Design review of a minibinder against a Eubacteriales GNAT family acetyltransferase

The starting design is a 65-residue minibinder that lays two helices against a GNAT family acetyltransferase from Eubacteriales. All structures and binding effects here are computed predictions, and experiments might show otherwise.

Target sequence: MVEFSGLVKINFFKKEKFTGSCGGMCFKVESKDENSVLLATIWPGPYSSDHTPDEKKQYAEFAFSPEGLEEIQEWLEEQYQAQSALWKPVRIG

Starting design: GSDEDLKSLKKLYKFASKNLKEVQAIKKEAEKNNPEELPSIEDKEKEFKRQKKKAKKMIEEEENS

A model of the two together, with the target as the first chain:
Amino acid sequence: MVEFSGLVKINFFKKEKFTGSCGGMCFKVESKDENSVLLATIWPGPYSSDHTPDEKKQYAEFAFSPEGLEEIQEWLEEQYQAQSALWKPVRIG
Amino acid sequence: GSDEDLKSLKKLYKFASKNLKEVQAIKKEAEKNNPEELPSIEDKEKEFKRQKKKAKKMIEEEENS
């Protein structure tokens, strides 16, 4: 279960970004385009975004609105479940 | 302020505190086994420390309003 939309309100993103992780899925949410877009980024851990190759990052854009936060919550949970192999450590092969 | 805003901020504080503890455990393992990964792990630690401090400051501001 990815924790995100119940933790922050939309105005948080005028000044701040949110970072978090769920198991091996790391993510951040930040405003862009003068607070018109929320950009969600996901990548496999354990590294920070700056130390993760861009080719491992996946992006999605949402409206800068409370509804956009709900859509991000749904998207994060969908990616966590749908791409579960990416978020688990590969120990063999 | 609003009871709902304060509840949300306290959840954020707990979330950031939990994530910080998890990253610090990963850091201890990397110090032993994968020290080349420390800069990236330390960047994550800084991010969660900042998020935790921000949440605490916002809680204090809400309680004083």

On the binder's first helix, Leu12 and Phe15 cover a largely hydrophobic target patch that includes Leu7, Val8, Phe12 and Phe18. On its second helix, Glu37, Ser40, Asp43 and Lys44 meet the target loop from Pro46 to His51. Further along, binder Phe48 and Gln51 lie against the target strand at Thr19, while binder Arg50 and Lys54 pair with target Glu16. Each replacement below is made in the binder.

Mutant 1. Lys18Arg changes a first-helix residue that only grazes target Glu3. The bottom line is improved predicted binding, and the replacement is carried forward. Arg18 forms a salt bridge with Glu3, probably because its broad guanidinium group reaches the carboxylate more readily than lysine's amine does.

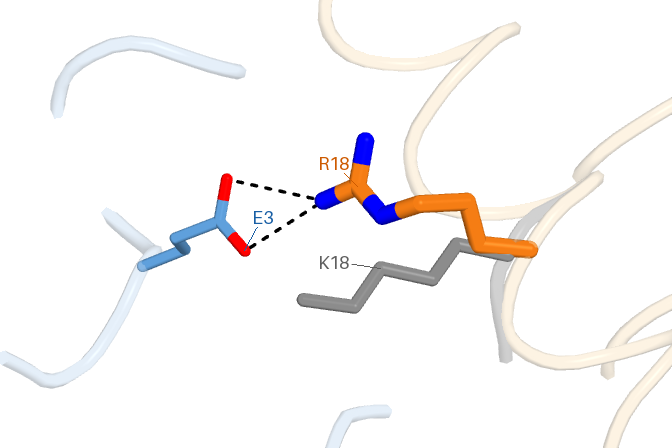
Lys18Arg beside target Glu3, with the old side chain gray, the new one orange and target residues blue. The close-ups each come from a single predicted structure, whose polar contacts are dashed; the description keeps to bonds found in a majority of the models.

Mutant 2. Glu37Met and Lys44Ile both alter the second helix. Glu37 hydrogen-bonds to target Tyr47, touches Ile92 and pairs with Arg91, while Lys44 hydrogen-bonds to the target's Pro46 backbone and lies against Tyr47 and Ser48. This mutant is predicted to bind far more loosely and is dropped. Met37 keeps only packing with target Tyr47, and Ile44 contacts only target Cys26. Losing the polar contacts is a likely cause, though the two effects cannot be separated here.

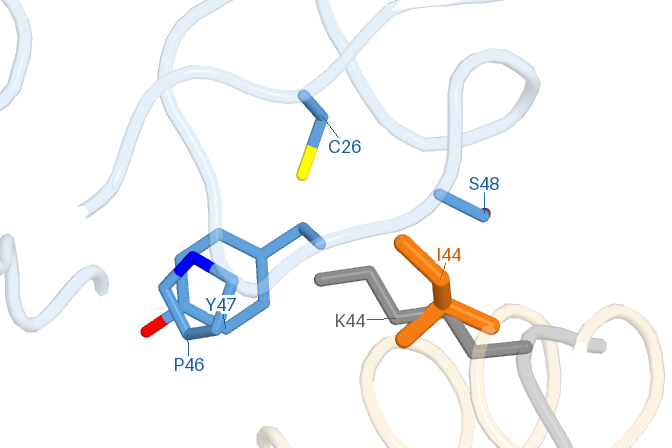
Lys44Ile with target Cys26, Pro46, Tyr47 and Ser48.

Mutant 3. Glu37Asp comes with Asp43Asn. Glu37 has the contacts just described, and Asp43 hydrogen-bonds to target Ser48 and His51 while sitting near the like charge of Asp50. The modelled interface is worse than that of the best design so far, so neither is kept. Asp37 holds target Tyr47 but loses Arg91 and Ile92, and Asn43 loses both hydrogen bonds. Any relief from charge repulsion seems too small to cover these losses.

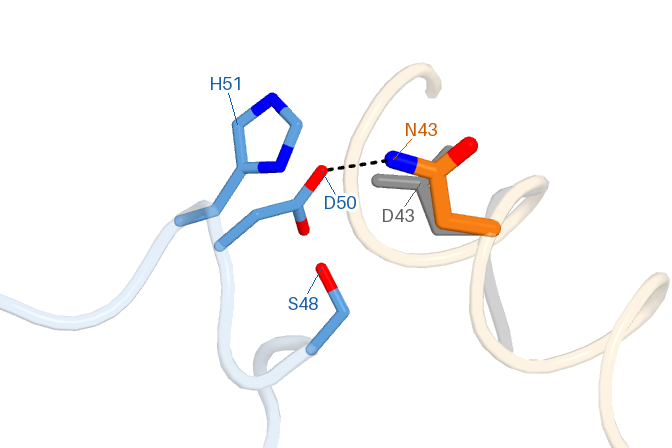
Asp43Asn with target Ser48, Asp50 and His51.

Mutant 4. Asn19Asp changes a first-helix residue that brushes target Ser21, and Asp43Ser changes the partner of target Ser48 and His51. Given this pair, expected binding is greatly diminished, and the mutant is set aside. Ser43 bonds only to target Ser48. Asp19 gains no firm contact, while binder Arg18 loses its salt bridge and binder Phe15 leaves target Phe18 and Gly20. The new negative charge may unsettle the first helix, but neither replacement is tested alone.

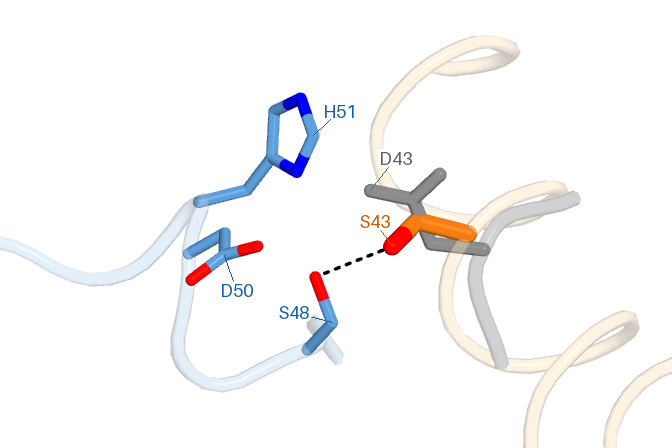
Asp43Ser with target Ser48, Asp50 and His51.

Mutant 5. Phe15His and Arg18Lys alter the ring that rests on target Glu3, Leu7, Phe18 and Gly20, and the arginine paired with Glu3. With both applied, predicted binding goes down, and neither is retained. His15 reaches only target Glu3 and Leu7, and Lys18 has no lasting contact. The first mutant already favors arginine at 18, and a smaller, more polar ring at 15 may add to the cost.

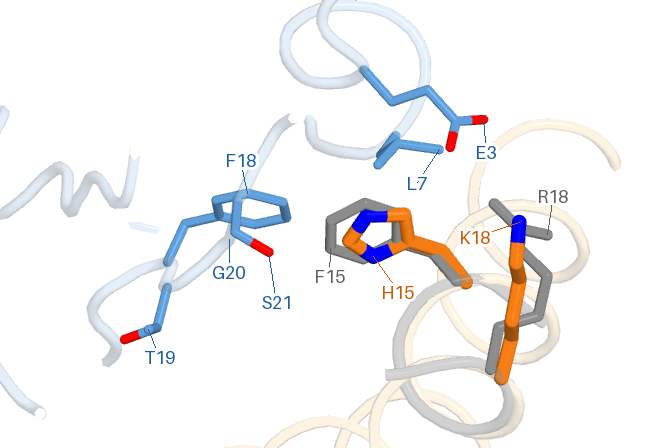
Phe15His and Arg18Lys with target Glu3, Leu7, Phe18 and Gly20.

Mutant 6. Leu12Ala shortens a side chain nestled among target Leu7, Val8, Phe12 and Phe18, and Asn34Leu changes a binder loop residue with no steady partner. Computed binding is much weaker than that of the best design so far, and the pair is discarded. Ala12 touches only target Leu7. Leu34 picks up target Ile92, but the second helix loses several contacts with target Ser48. Stripping the hydrophobic patch is a plausible cause, although the loop replacement may contribute.

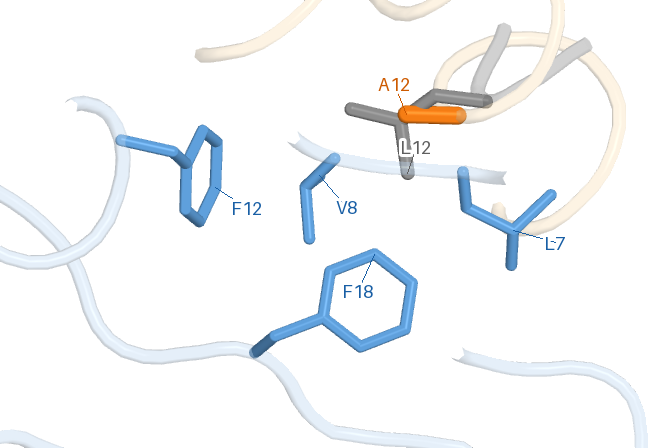
Leu12Ala with target Leu7, Val8, Phe12 and Phe18.

Mutant 7. Asn34Ala changes that same uncontacted loop residue on its own. The result is poorer predicted binding, so asparagine stays. Ala34 only skims target Ile92 and Gly93, and the contacts do not explain the decline. Asparagine may help shape the turn between the binder's helices, which would also fit the leucine result.

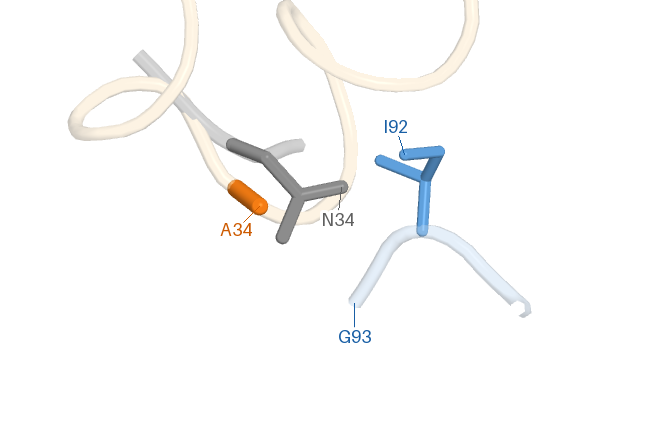
Asn34Ala near target Ile92 and Gly93.

Mutant 8. Phe15Ile removes the aromatic ring lying across target Glu3, Leu7, Phe18 and Gly20. This mutant is expected to bind more loosely and is not kept. Like histidine, isoleucine loses target Phe18 and Gly20, and here binder Leu12 also loses much of its packing. A new salt bridge from binder Asp5 to target Lys9 does not compensate. Position 15 appears to need the reach of a large ring as well as hydrophobicity.

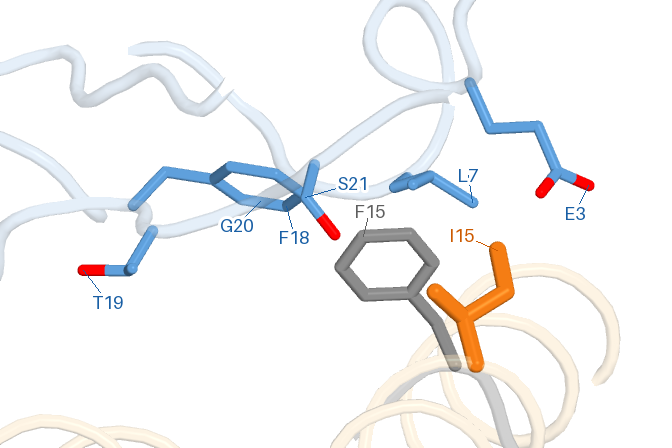
Phe15Ile with target Glu3, Leu7, Phe18 and Gly20.

Mutant 9. Ser40Val changes a second-helix residue that sits against target Tyr47 and His51 and hydrogen-bonds to the Ser48 backbone. The predicted interface is far worse than that of the best design so far, and valine is rejected. Val40 keeps the packing but not the bond. Binder Asp43 and Lys44 also lose their hydrogen bonds to target His51 and Pro46, respectively, suggesting that the branched side chain props the helix away from the loop.

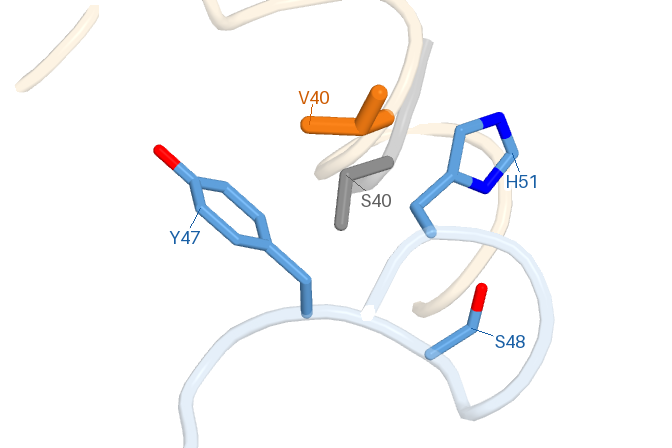
Ser40Val with target Tyr47, Ser48 and His51.

Mutant 10. Asp43Ser is paired with Lys44Arg. Asp43 bonds to target Ser48 and His51 near Asp50, and Lys44 contacts target Pro46, Tyr47 and Ser48. Given these two, expected binding is improved, and both are carried forward. Arg44 hydrogen-bonds to target Thr19, Ser21 and the Gly20 backbone while lying against Cys26, Tyr47 and Ser48. Ser43 keeps the bond to target Ser48 without the repulsion from Asp50, though binder Ser40 loses its backbone bond. Arginine's several hydrogen-bond donors, which isoleucine lacks, plausibly suit this polar site, but the credit belongs to the pair. Ser43 was also in mutant 4, which points suspicion there toward Asp19.

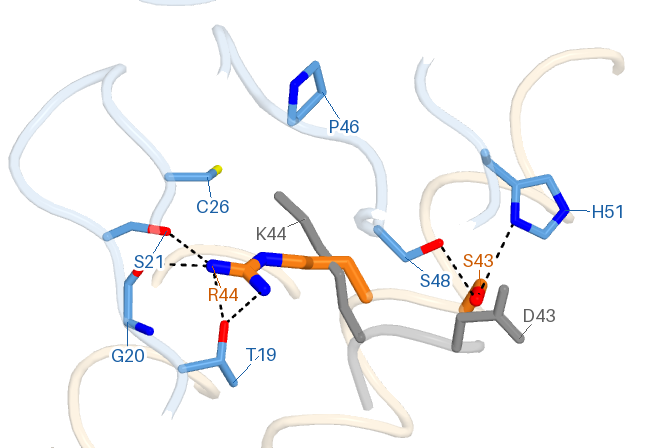
Lys44Arg and Asp43Ser with target Thr19, Gly20, Ser21, Cys26, Ser48 and His51.

Mutant 11. Glu37Met, now alone, changes a residue that both touches and hydrogen-bonds to target Tyr47. With it applied, modelled binding goes down, so glutamate remains. Met37 keeps the packing without the bond, and binder Arg44 loses its bonds to target Thr19 and Gly20. Together with the aspartate mutant, this suggests a preference for a side chain that is both long and polar.

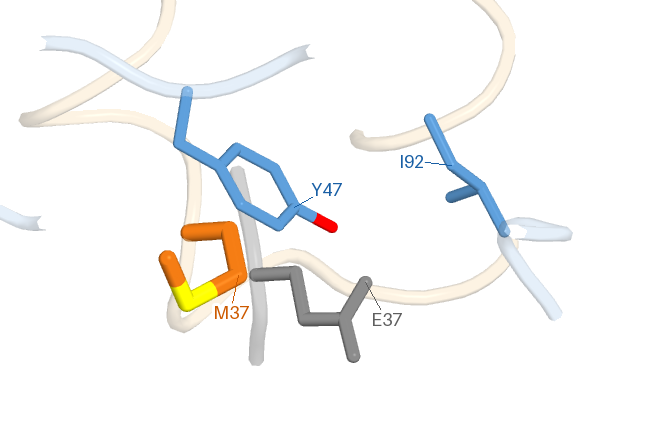
Glu37Met with target Tyr47 and Ile92.

Mutant 12. Ser40Gly removes a side chain that at this stage only rests against target Tyr47 and His51. Predicted binding is much stronger than that of the best design so far, and glycine is carried forward. Gly40 makes a backbone-to-backbone hydrogen bond with target Ser48, and binder Ser43 now nestles against target His51. Glycine usually costs helix stability, but here it seems to let the helix approach the loop closely. The order of glycine, then serine, then valine fits a site with very little room.

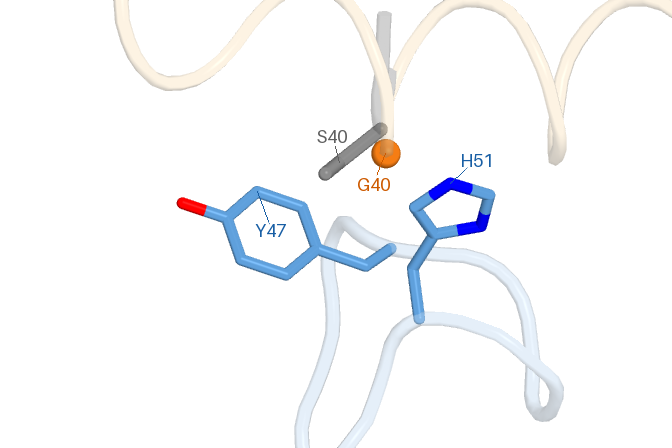
Ser40Gly with target Tyr47 and His51.

Mutant 13. Ser8Ala removes a first-helix hydroxyl that bonds to the backbone of target Leu7. Predicted binding is essentially unaffected, and serine stays. Ala8 only brushes target Gly6 and Leu7, while binder Lys11 settles against Leu7. The lost bond is probably worth little, or is offset by that packing.

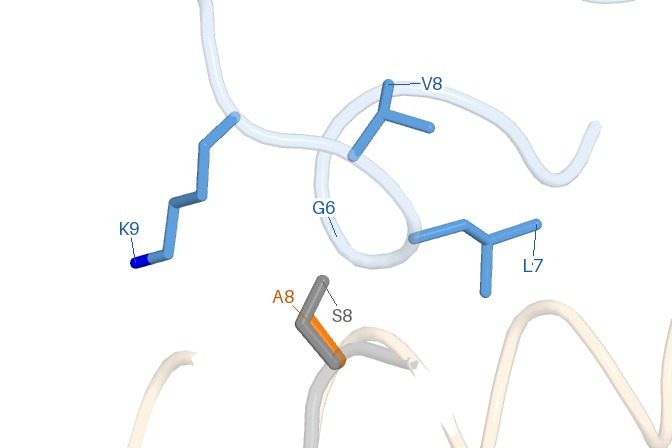
Ser8Ala with target Gly6, Leu7, Val8 and Lys9.

Mutant 14. Phe15Tyr adds a hydroxyl to the ring covering target Glu3, Leu7, Phe18 and Gly20. The mutant is predicted to bind much like the best design so far and is not adopted. Tyr15 keeps all four contacts, supporting the need for a large aromatic ring. It bonds to the target's Ser21 backbone, but binder Asn19 loses its bond to that backbone, so the exchange may simply cancel.

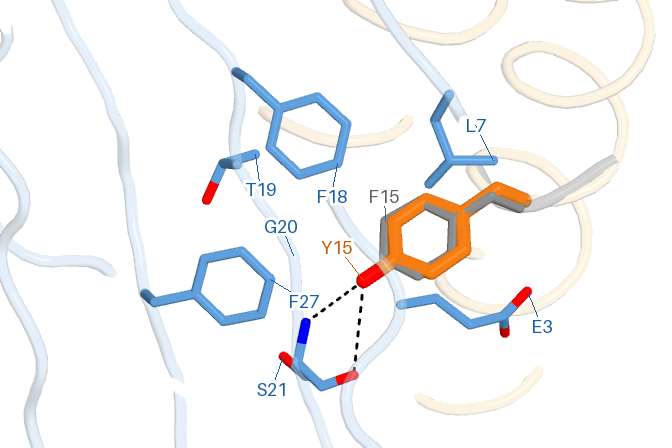
Phe15Tyr with target Glu3, Leu7, Phe18, Gly20 and Ser21.

Mutant 15. Glu4Asp shortens an acidic residue near the start of the first helix that scarcely reaches target Lys9. The computed interface is about equal to that of the best design so far, and glutamate remains. Asp4 is just as marginal, so side-chain length probably matters little here.

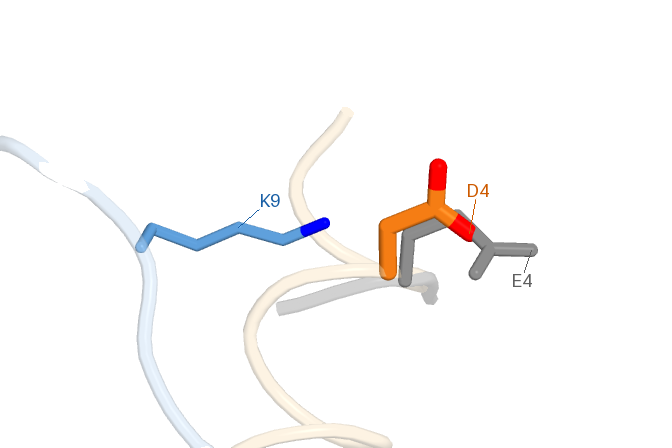
Glu4Asp near target Lys9.

Mutant 16. Lys11Arg changes a first-helix residue in glancing contact with target Gly6 and Leu7. Given this replacement, expected binding is about unaltered, and lysine stays. Arg11 gains a hydrogen bond to the target's Gly6 backbone, but a bond at the rim may be little better than one to water.

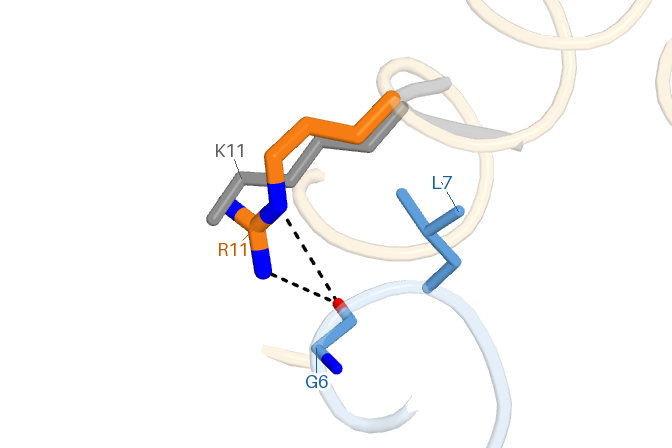
Lys11Arg with target Gly6 and Leu7.

Mutant 17. Ile41Trp enlarges a second-helix side chain lying against target Pro46 and Tyr47. With it applied, predicted binding falls sharply, and the mutant is dropped. Trp41 touches the same two residues, but binder Gly40 loses its bond to target Ser48, Ile26 leaves target Pro46, and Asn19 loses target Ser21. The bulky indole likely wedges the surfaces apart.

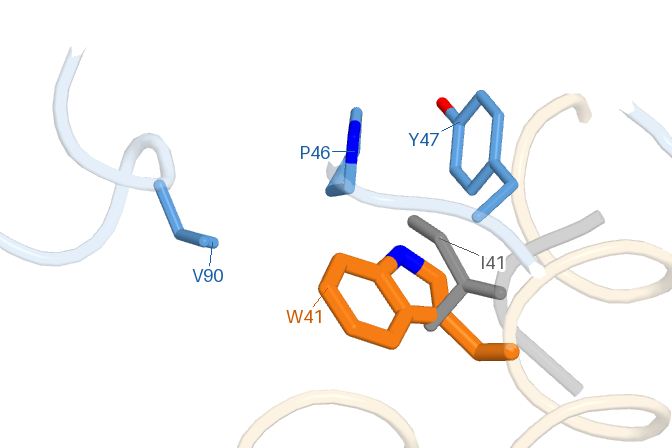
Ile41Trp with target Pro46, Tyr47 and Val90.

Mutant 18. Lys57Glu reverses the charge of a second-helix residue with no steady target contact. Predicted binding is on par with that of the best design so far, and lysine is retained. Glu57 finds no partner either, which probably explains the indifference.

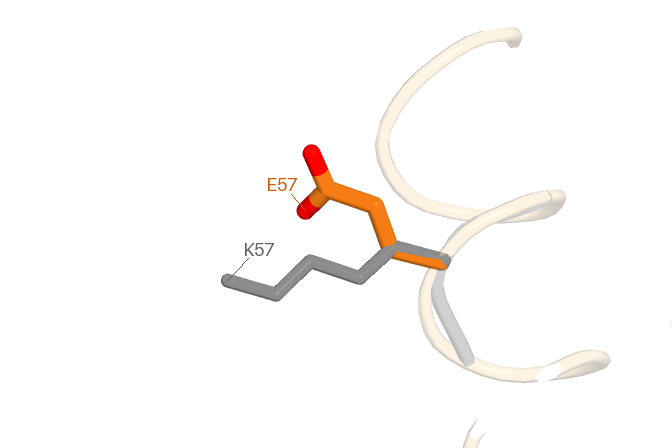
Lys57Glu, with no target residue close enough to draw.

The best design overall is mutant 12, which carries Lys18Arg, Ser40Gly, Asp43Ser and Lys44Arg. Its interface is modelled with confidence, and it is predicted to bind far better than the starting design.

Final design: GSDEDLKSLKKLYKFASRNLKEVQAIKKEAEKNNPEELPGIESREKEFKRQKKKAKKMIEEEENS

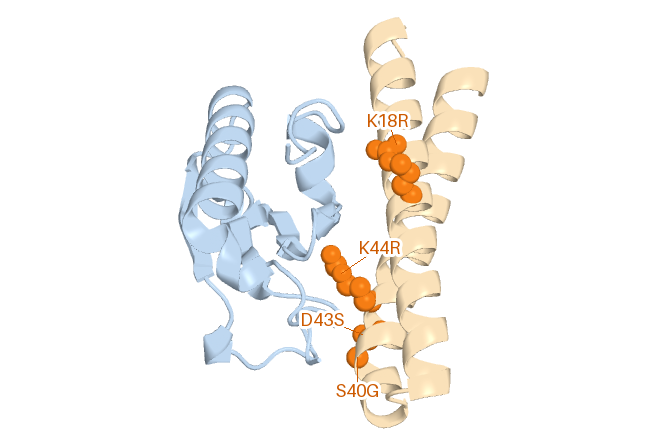
The final complex, with the target pale blue, the binder pale orange and side chains that differ from the start as orange spheres.

On the binder's first helix, the predictions favor a substantial hydrophobic residue such as leucine at 12 and phenylalanine or tyrosine at 15, covering the target patch around Phe18. They also favor arginine at 18 to pair with target Glu3. On the second helix they favor a close fit to the target's Pro46 to His51 loop, with glutamate at 37, glycine at 40 and isoleucine over tryptophan at 41. Serine at 43 and arginine at 44 are favored as a pair, with the arginine bonding to the target strand from Thr19 to Ser21. Binder Phe48, Arg50, Gln51, Lys54 and Met58 also contact the target, but their importance is untested.

The predictions argue against added bulk at binder positions 40 and 41, a smaller side chain at 15, methionine at 37 and alanine at 34. Alanine at 12, aspartate at 19 and isoleucine at 44 are suspect, though each appears only alongside another replacement. Binder positions 4, 8, 11 and 57 tolerate the replacements tried, with no clear predicted gain.